Scientist: The target is a DUF427 domain-containing protein from Hyphomicrobiales, possibly just one domain of it: MPHKEHPISFSVNSGLVTVRLGDLLLARSSRAVIVSEAGRPDVIYIPRHNVRMAHMQRSDKITTCPHKGAASYYSLMRDKTFVPDIAWSYENPYPAISRIAHCLSFDPKKVEIEMSDLPSGDADSEALKPGP

The starting nanobody is: QVQLVESGGGLVQAGGSLRLSCAASGRTSTILQVGWFRQAPGKERESVAAIRGFSNGTHYADSVKGRFTISRDNSKNTVYLQMNSLKPEDTAVYYCAASRRWTGFTEESIKYWGQGTQVTVSS

Modelled complex:
């Protein structure tokens, strides 16, 4: 049977996505991918190269989705700050979701995720700077 | 850049129903949540319900769960609040609100506000 009863679709957002924990910028991307699944809230996936991976530590947690495969989890580790399993990634996803293979999604209960317009003035060196 | 226009408010008896509408126009592409706040006389404005712009993900204040339903019609760029089993305590000005944040639907997170529509629930 085709996967018609569990459609998964991808859309490219038209803005700048930022992920923060307080004043700490964890990710900033104009190339985030929104994953929509029937009956579930949309999930924002951010390309790995737009995530400050130096603050991330791979955790022992793994979960399995019958439609996406196994998700690996990452914890925030910086100075004295530790946030367990703040993000996840499908590093070896089923082929149908290969679009997000190199992306992370953050737990929305643990971070603030915001979308804004891309800078519309002079497209100068300020375009992707962290926070206000 | 984004305008939100509410309609559907009015006077209703306790136990009755109303449906509020919020039509959005302008540059809506960065709006991640749309929902409703309300403010009763002499009280702080409070969150009522919110829906995400790309899906049916919803959130409700405890005081309205089971009685209010938020929904969206993407073809009309309109969000609805169906209010059933209304109580005098629901009397307030209801404001449509839009946020660029993925989570948290608080007054501080709101970027755009509608002008408000009065809902009055009698006796």

Where do they meet?

Colleague: All structures and binding effects here come from a prediction model, not from laboratory tests. Numbering runs sequentially along each chain. The site spans target strands carrying I34, I44 and E112 to S116, plus neighboring loops. The binder's CDR3 makes backbone hydrogen bonds to target I113 and M115, its CDR2 rests against target I34, and its CDR1 reaches target D117.

Scientist: What do L32K, G57N and R100Q do together?

Colleague: That mutant scores below the parent sequence, meaning the best design so far. Binder L32 and R100 both lie against target M115, while G57 has no stable partner. The mutant has no reliable placement. Lysine's charge may suit methionine poorly, but no substitution is isolated.

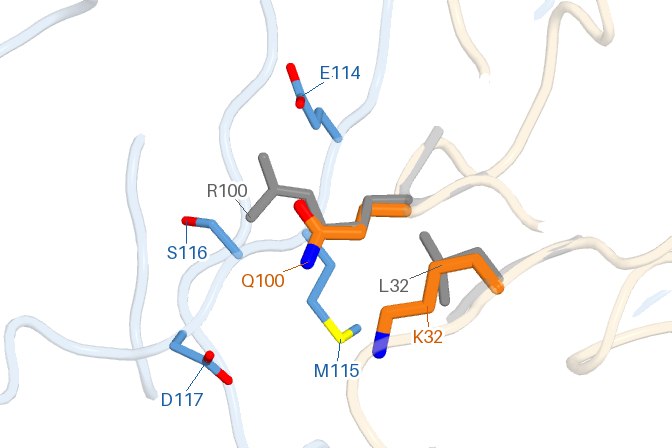
R100Q and L32K overlaid on the parent's pose near target E114 to D117, with old side chains gray, new ones orange and target residues blue. Here and below, any dashes link polar atoms that lie close in one sampled model; the text counts only contacts that most of the models share.

Scientist: And T30Y with W102R?

Colleague: By the model, binding is less likely. Binder T30 sits against target M115 to D117, and W102 against target D42, I44 and I113. The docking becomes uncertain, perhaps because arginine brings charge to those isoleucines, or because tyrosine crowds CDR1.

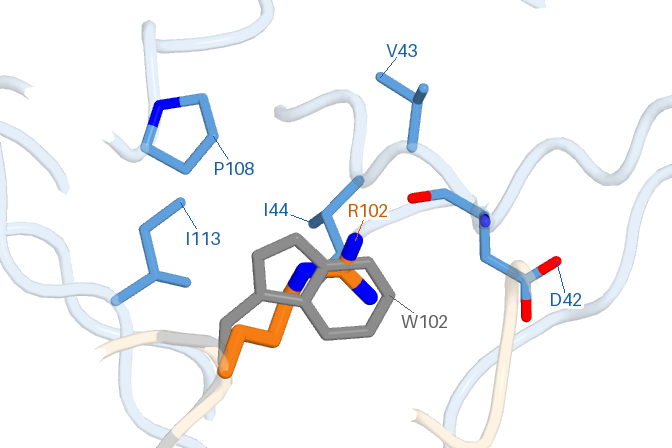
W102R overlaid on the parent's pose beside target D42, I44 and I113.

Scientist: What about R52Y, in CDR2?

Colleague: It scores about level with the parent sequence, which stays. The arginine only grazes target P41 and the tyrosine finds no lasting contact, so little changes.

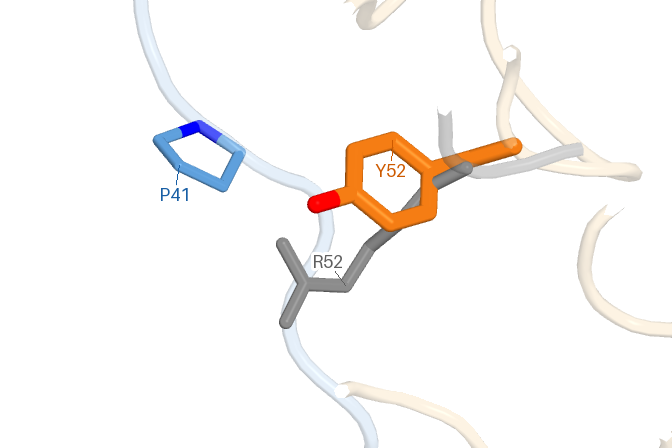
R52Y beside target P41.

Scientist: Suppose R52Y comes with G57A and T103G?

Colleague: This mutant scores far above and becomes the parent sequence. Binder Y52 now leans on target P41, A57 meets target R40, and S55 gains a hydrogen bond to that arginine's backbone. In CDR3, G103 only brushes target P108, where threonine sat closely. CDR2 seems better seated, but since R52Y alone changes little, the gain apparently needs one or both companions.

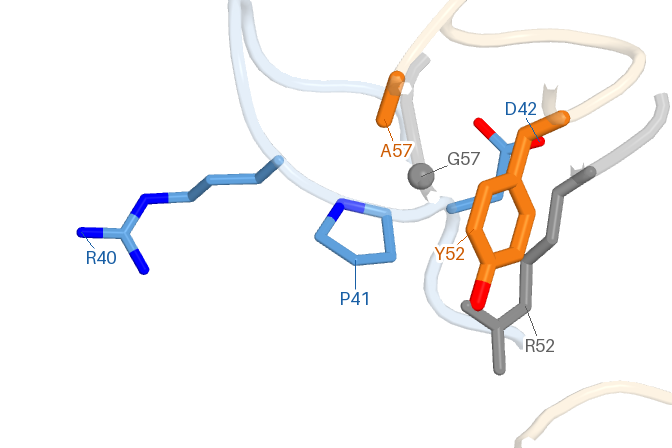
R52Y and G57A beside target R40, P41 and D42.

Scientist: How do S29Q and S55Q fare?

Colleague: They score far below the parent sequence. Binder S29 merely skims target S14 and M115, but S55 hydrogen-bonds to target D42 and the backbone of target R40. The model cannot place the mutant confidently; glutamine may be too long for serine's niche.

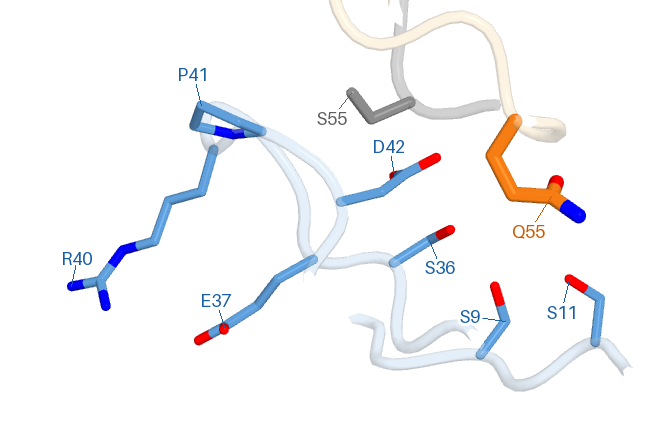
S55Q near target S36, R40 and D42.

Scientist: And R27F, F54N and S55T?

Colleague: Binding is far less likely, by the model, and the pose is unresolved. The substitutions remove binder R27's salt bridge to target D117, take F54's ring off target S11, I34 and D42, and add a methyl at position 55. Any could be responsible.

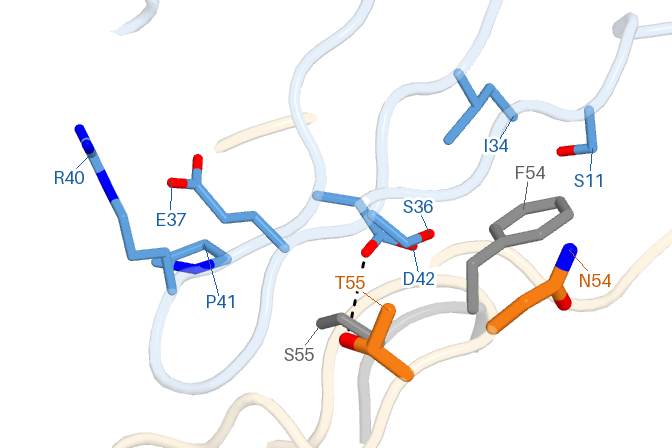
S55T and F54N near target S11, I34, R40 and D42.

Scientist: What does S55G do alone?

Colleague: It scores far below, with no dependable pose. Glycine lacks the hydroxyl that bonds to the target loop around D42, and it may also loosen CDR2.

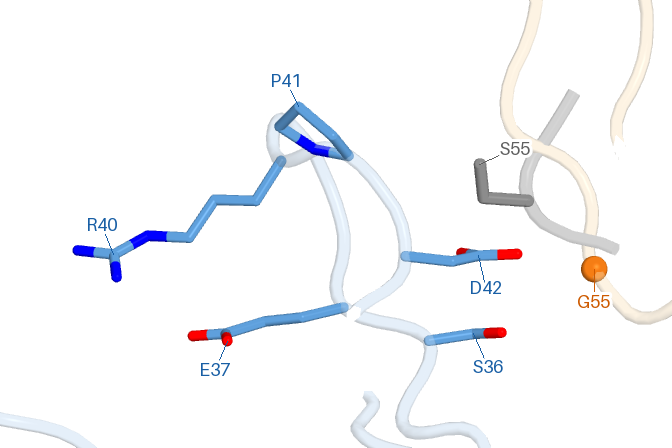
S55G beside target S36, R40 and D42.

Scientist: How about R27E, L32Y and R101W?

Colleague: The model finds this mutant far less likely to bind and settles on no arrangement. Binder R27 and R101 lose the charges that pair with target D117 and E112, and a bulkier ring replaces L32 beside target M115. Glutamate might also repel that aspartate.

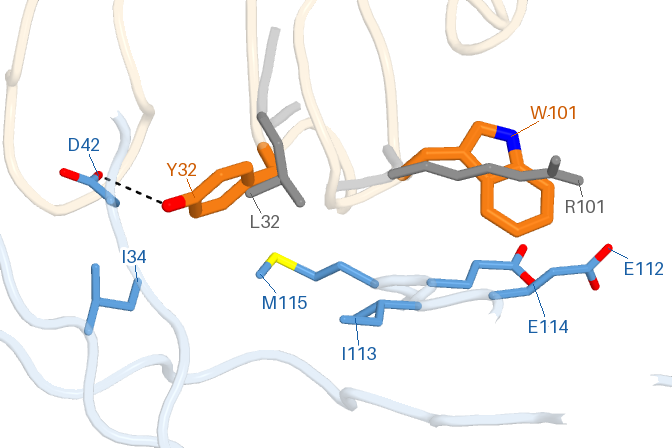
R101W and L32Y near target E112, E114 and M115.

Scientist: And Y52H, R100S and R101L?

Colleague: Together they score far below, without a trustworthy pose. Binder Y52 covers target P41, while R100 and R101 form salt bridges with target E114 and E112. Removing both charges beside this acidic strand is a plausible cause, though histidine may contribute.

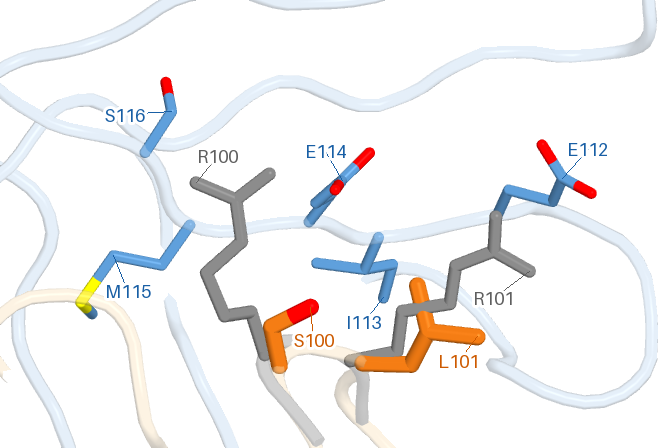
R100S and R101L along target E112 to S116.

Scientist: What happens with R27I and S55K?

Colleague: Predicted binding becomes far less likely, and the placement is uncertain. Isoleucine cannot form a salt bridge with target D117. Lysine could pair with target D42 in principle, but probably cannot reproduce serine's short-range hydrogen bonds.

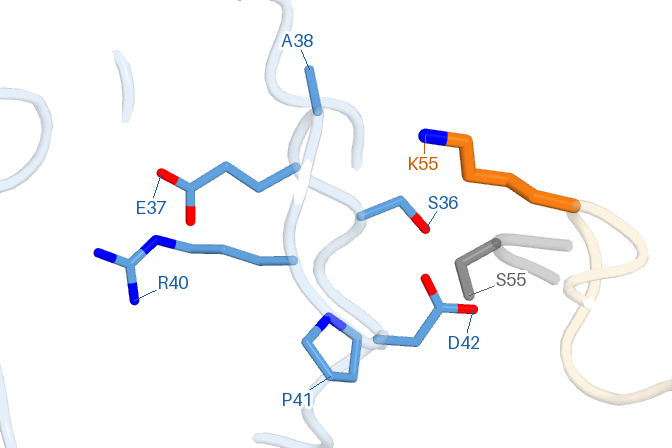
S55K near target S36, R40 and D42.

Scientist: What about R100K?

Colleague: It scores below the parent sequence. Lysine keeps the backbone hydrogen bond to target M115 but loses the salt bridge to target E114 and the contact with target S116. Binder W102 also leaves target I34. Positive charge alone seems insufficient here.

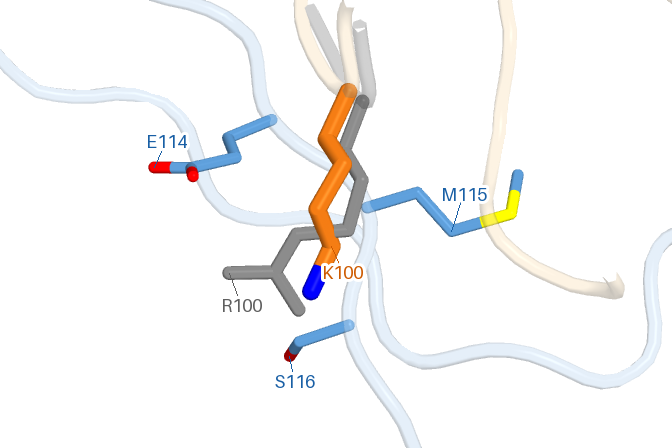
R100K beside target E114, M115 and S116.

Scientist: And R100N with E107L?

Colleague: This mutant is more likely to bind, by the model, and both substitutions carry forward. Binder N100 gives up the salt bridge too, but keeps the backbone pairing and adds a hydrogen bond to target M115's backbone, which may compensate. Binder S55 gains contact with target S36. Position 107 has no stable target contact either way, though an indirect contribution remains possible.

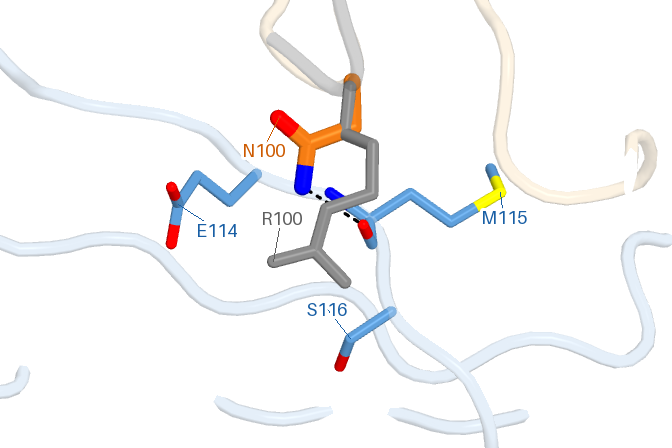
R100N beside target E114, M115 and S116.

Scientist: How does S55I do?

Colleague: Far below the parent sequence, with no convincing pose. Isoleucine is bulky and has no hydroxyl, so it probably fits poorly among target S36, R40 and D42.

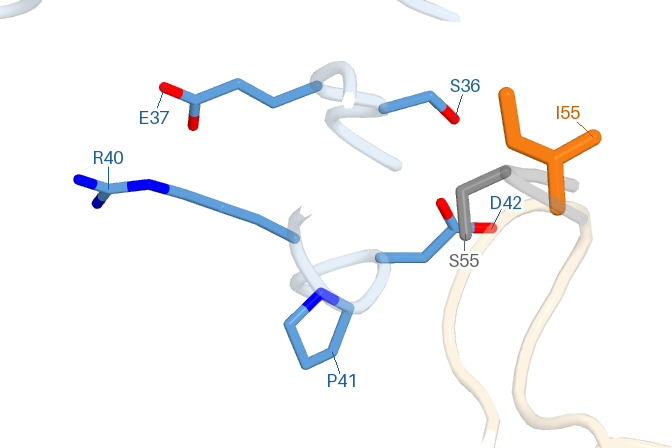
S55I among target S36, R40 and D42.

Scientist: And F54M, S55G and R101K together?

Colleague: The model makes binding far less likely. Binder M54 keeps target S11 but loses I34, G55 forfeits serine's hydrogen bonds, and K101 pairs with target E114 but no longer E112. Binder W102 also slips off target I34 and M115. New contacts with target P41 and I44 apparently fail to compensate.

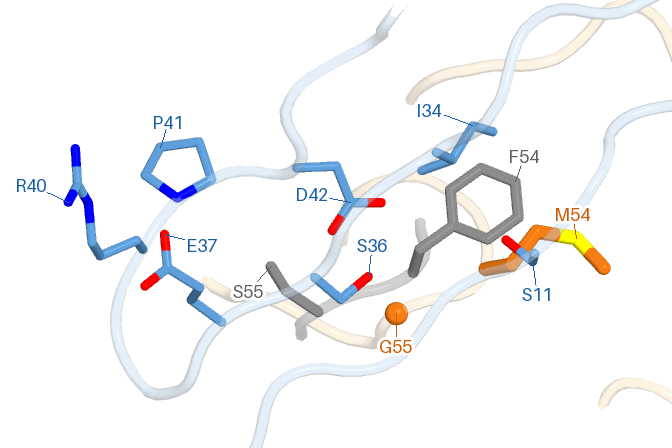
F54M and S55G near target S11, I34, S36 and D42.

Scientist: What do F54Y, N100Q and G103N give?

Colleague: A mutant that scores below the parent sequence. Binder Y54 adds a hydrogen bond to target N13, and N103 bonds to the backbone of target P108, V111 and I113. However, Q100 loses asparagine's extra bond to target M115, and binder T30 leaves target D117. With gains and losses mixed, the contacts don't explain the drop.

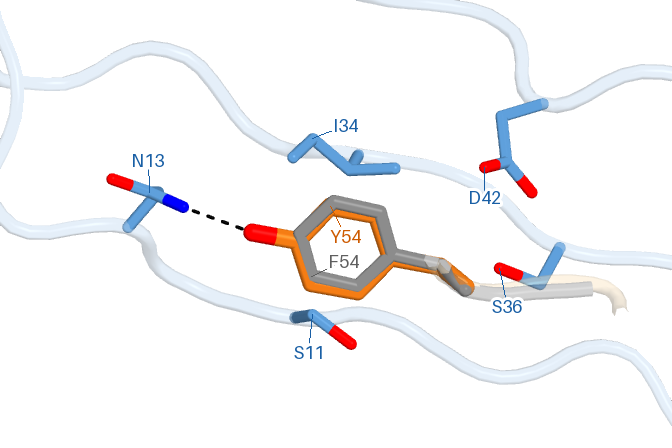
F54Y near target S11, N13, I34 and D42.

Scientist: What about W102L?

Colleague: It scores far above and becomes the parent sequence. Leucine keeps the contacts with target I44 and I113 and the backbone bond to the latter, while giving up target I34 and M115. Binder S29 gains a backbone hydrogen bond to target N13. A smaller hydrophobic side chain may let the nanobody settle more comfortably.

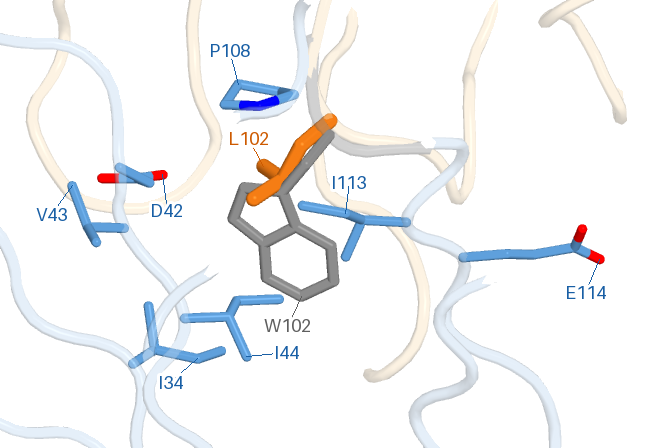
W102L near target I34, I44 and I113.

Scientist: And A57D with L102F?

Colleague: That pair is far less likely to bind, by the model. Binder D57 keeps target G39 but loses R40, despite their opposite charges. Binder F102 additionally reaches target D42 and M115, while Y52 and G53 lose their hold on that aspartate. Either the ring or the new charge could be displacing CDR2.

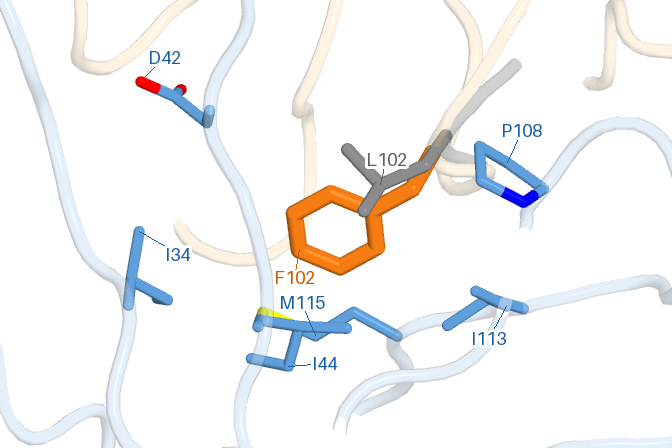
L102F near target D42, I44, I113 and M115.

Scientist: Which design comes out best overall?

Colleague: The one carrying R52Y, G57A, R100N, W102L, T103G and E107L. It scores far above the start, with a confidently predicted interface: QVQLVESGGGLVQAGGSLRLSCAASGRTSTILQVGWFRQAPGKERESVAAIYGFSNATHYADSVKGRFTISRDNSKNTVYLQMNSLKPEDTAVYYCAASNRLGGFTLESIKYWGQGTQVTVSS

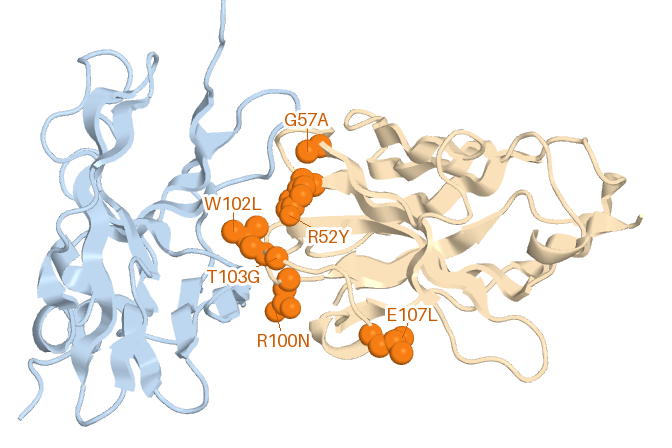
The final complex, with the target pale blue, the binder pale orange and side chains that differ from the start as orange spheres.

Scientist: So what does this target want from a binder?

Colleague: The predictions favor a CDR3 that pairs with the backbone of target I113 and M115, using asparagine at 100 for hydrogen bonding, arginine at 101 for target E112 and E114, and a compact leucine at 102 against the target's isoleucines. In CDR2 they favor serine at 55 bonding to target R40 and D42, phenylalanine at 54 over target I34, and tyrosine at 52 with alanine at 57 along the loop. CDR1 keeps R27 for target D117, with T30 and L32 against target M115, though these, like the binder's 54, 57 and 101, are varied only in combinations. The predictions argue against replacing serine 55, putting lysine at 100 or a large ring at 102, and stripping the arginines that face the target's acidic residues.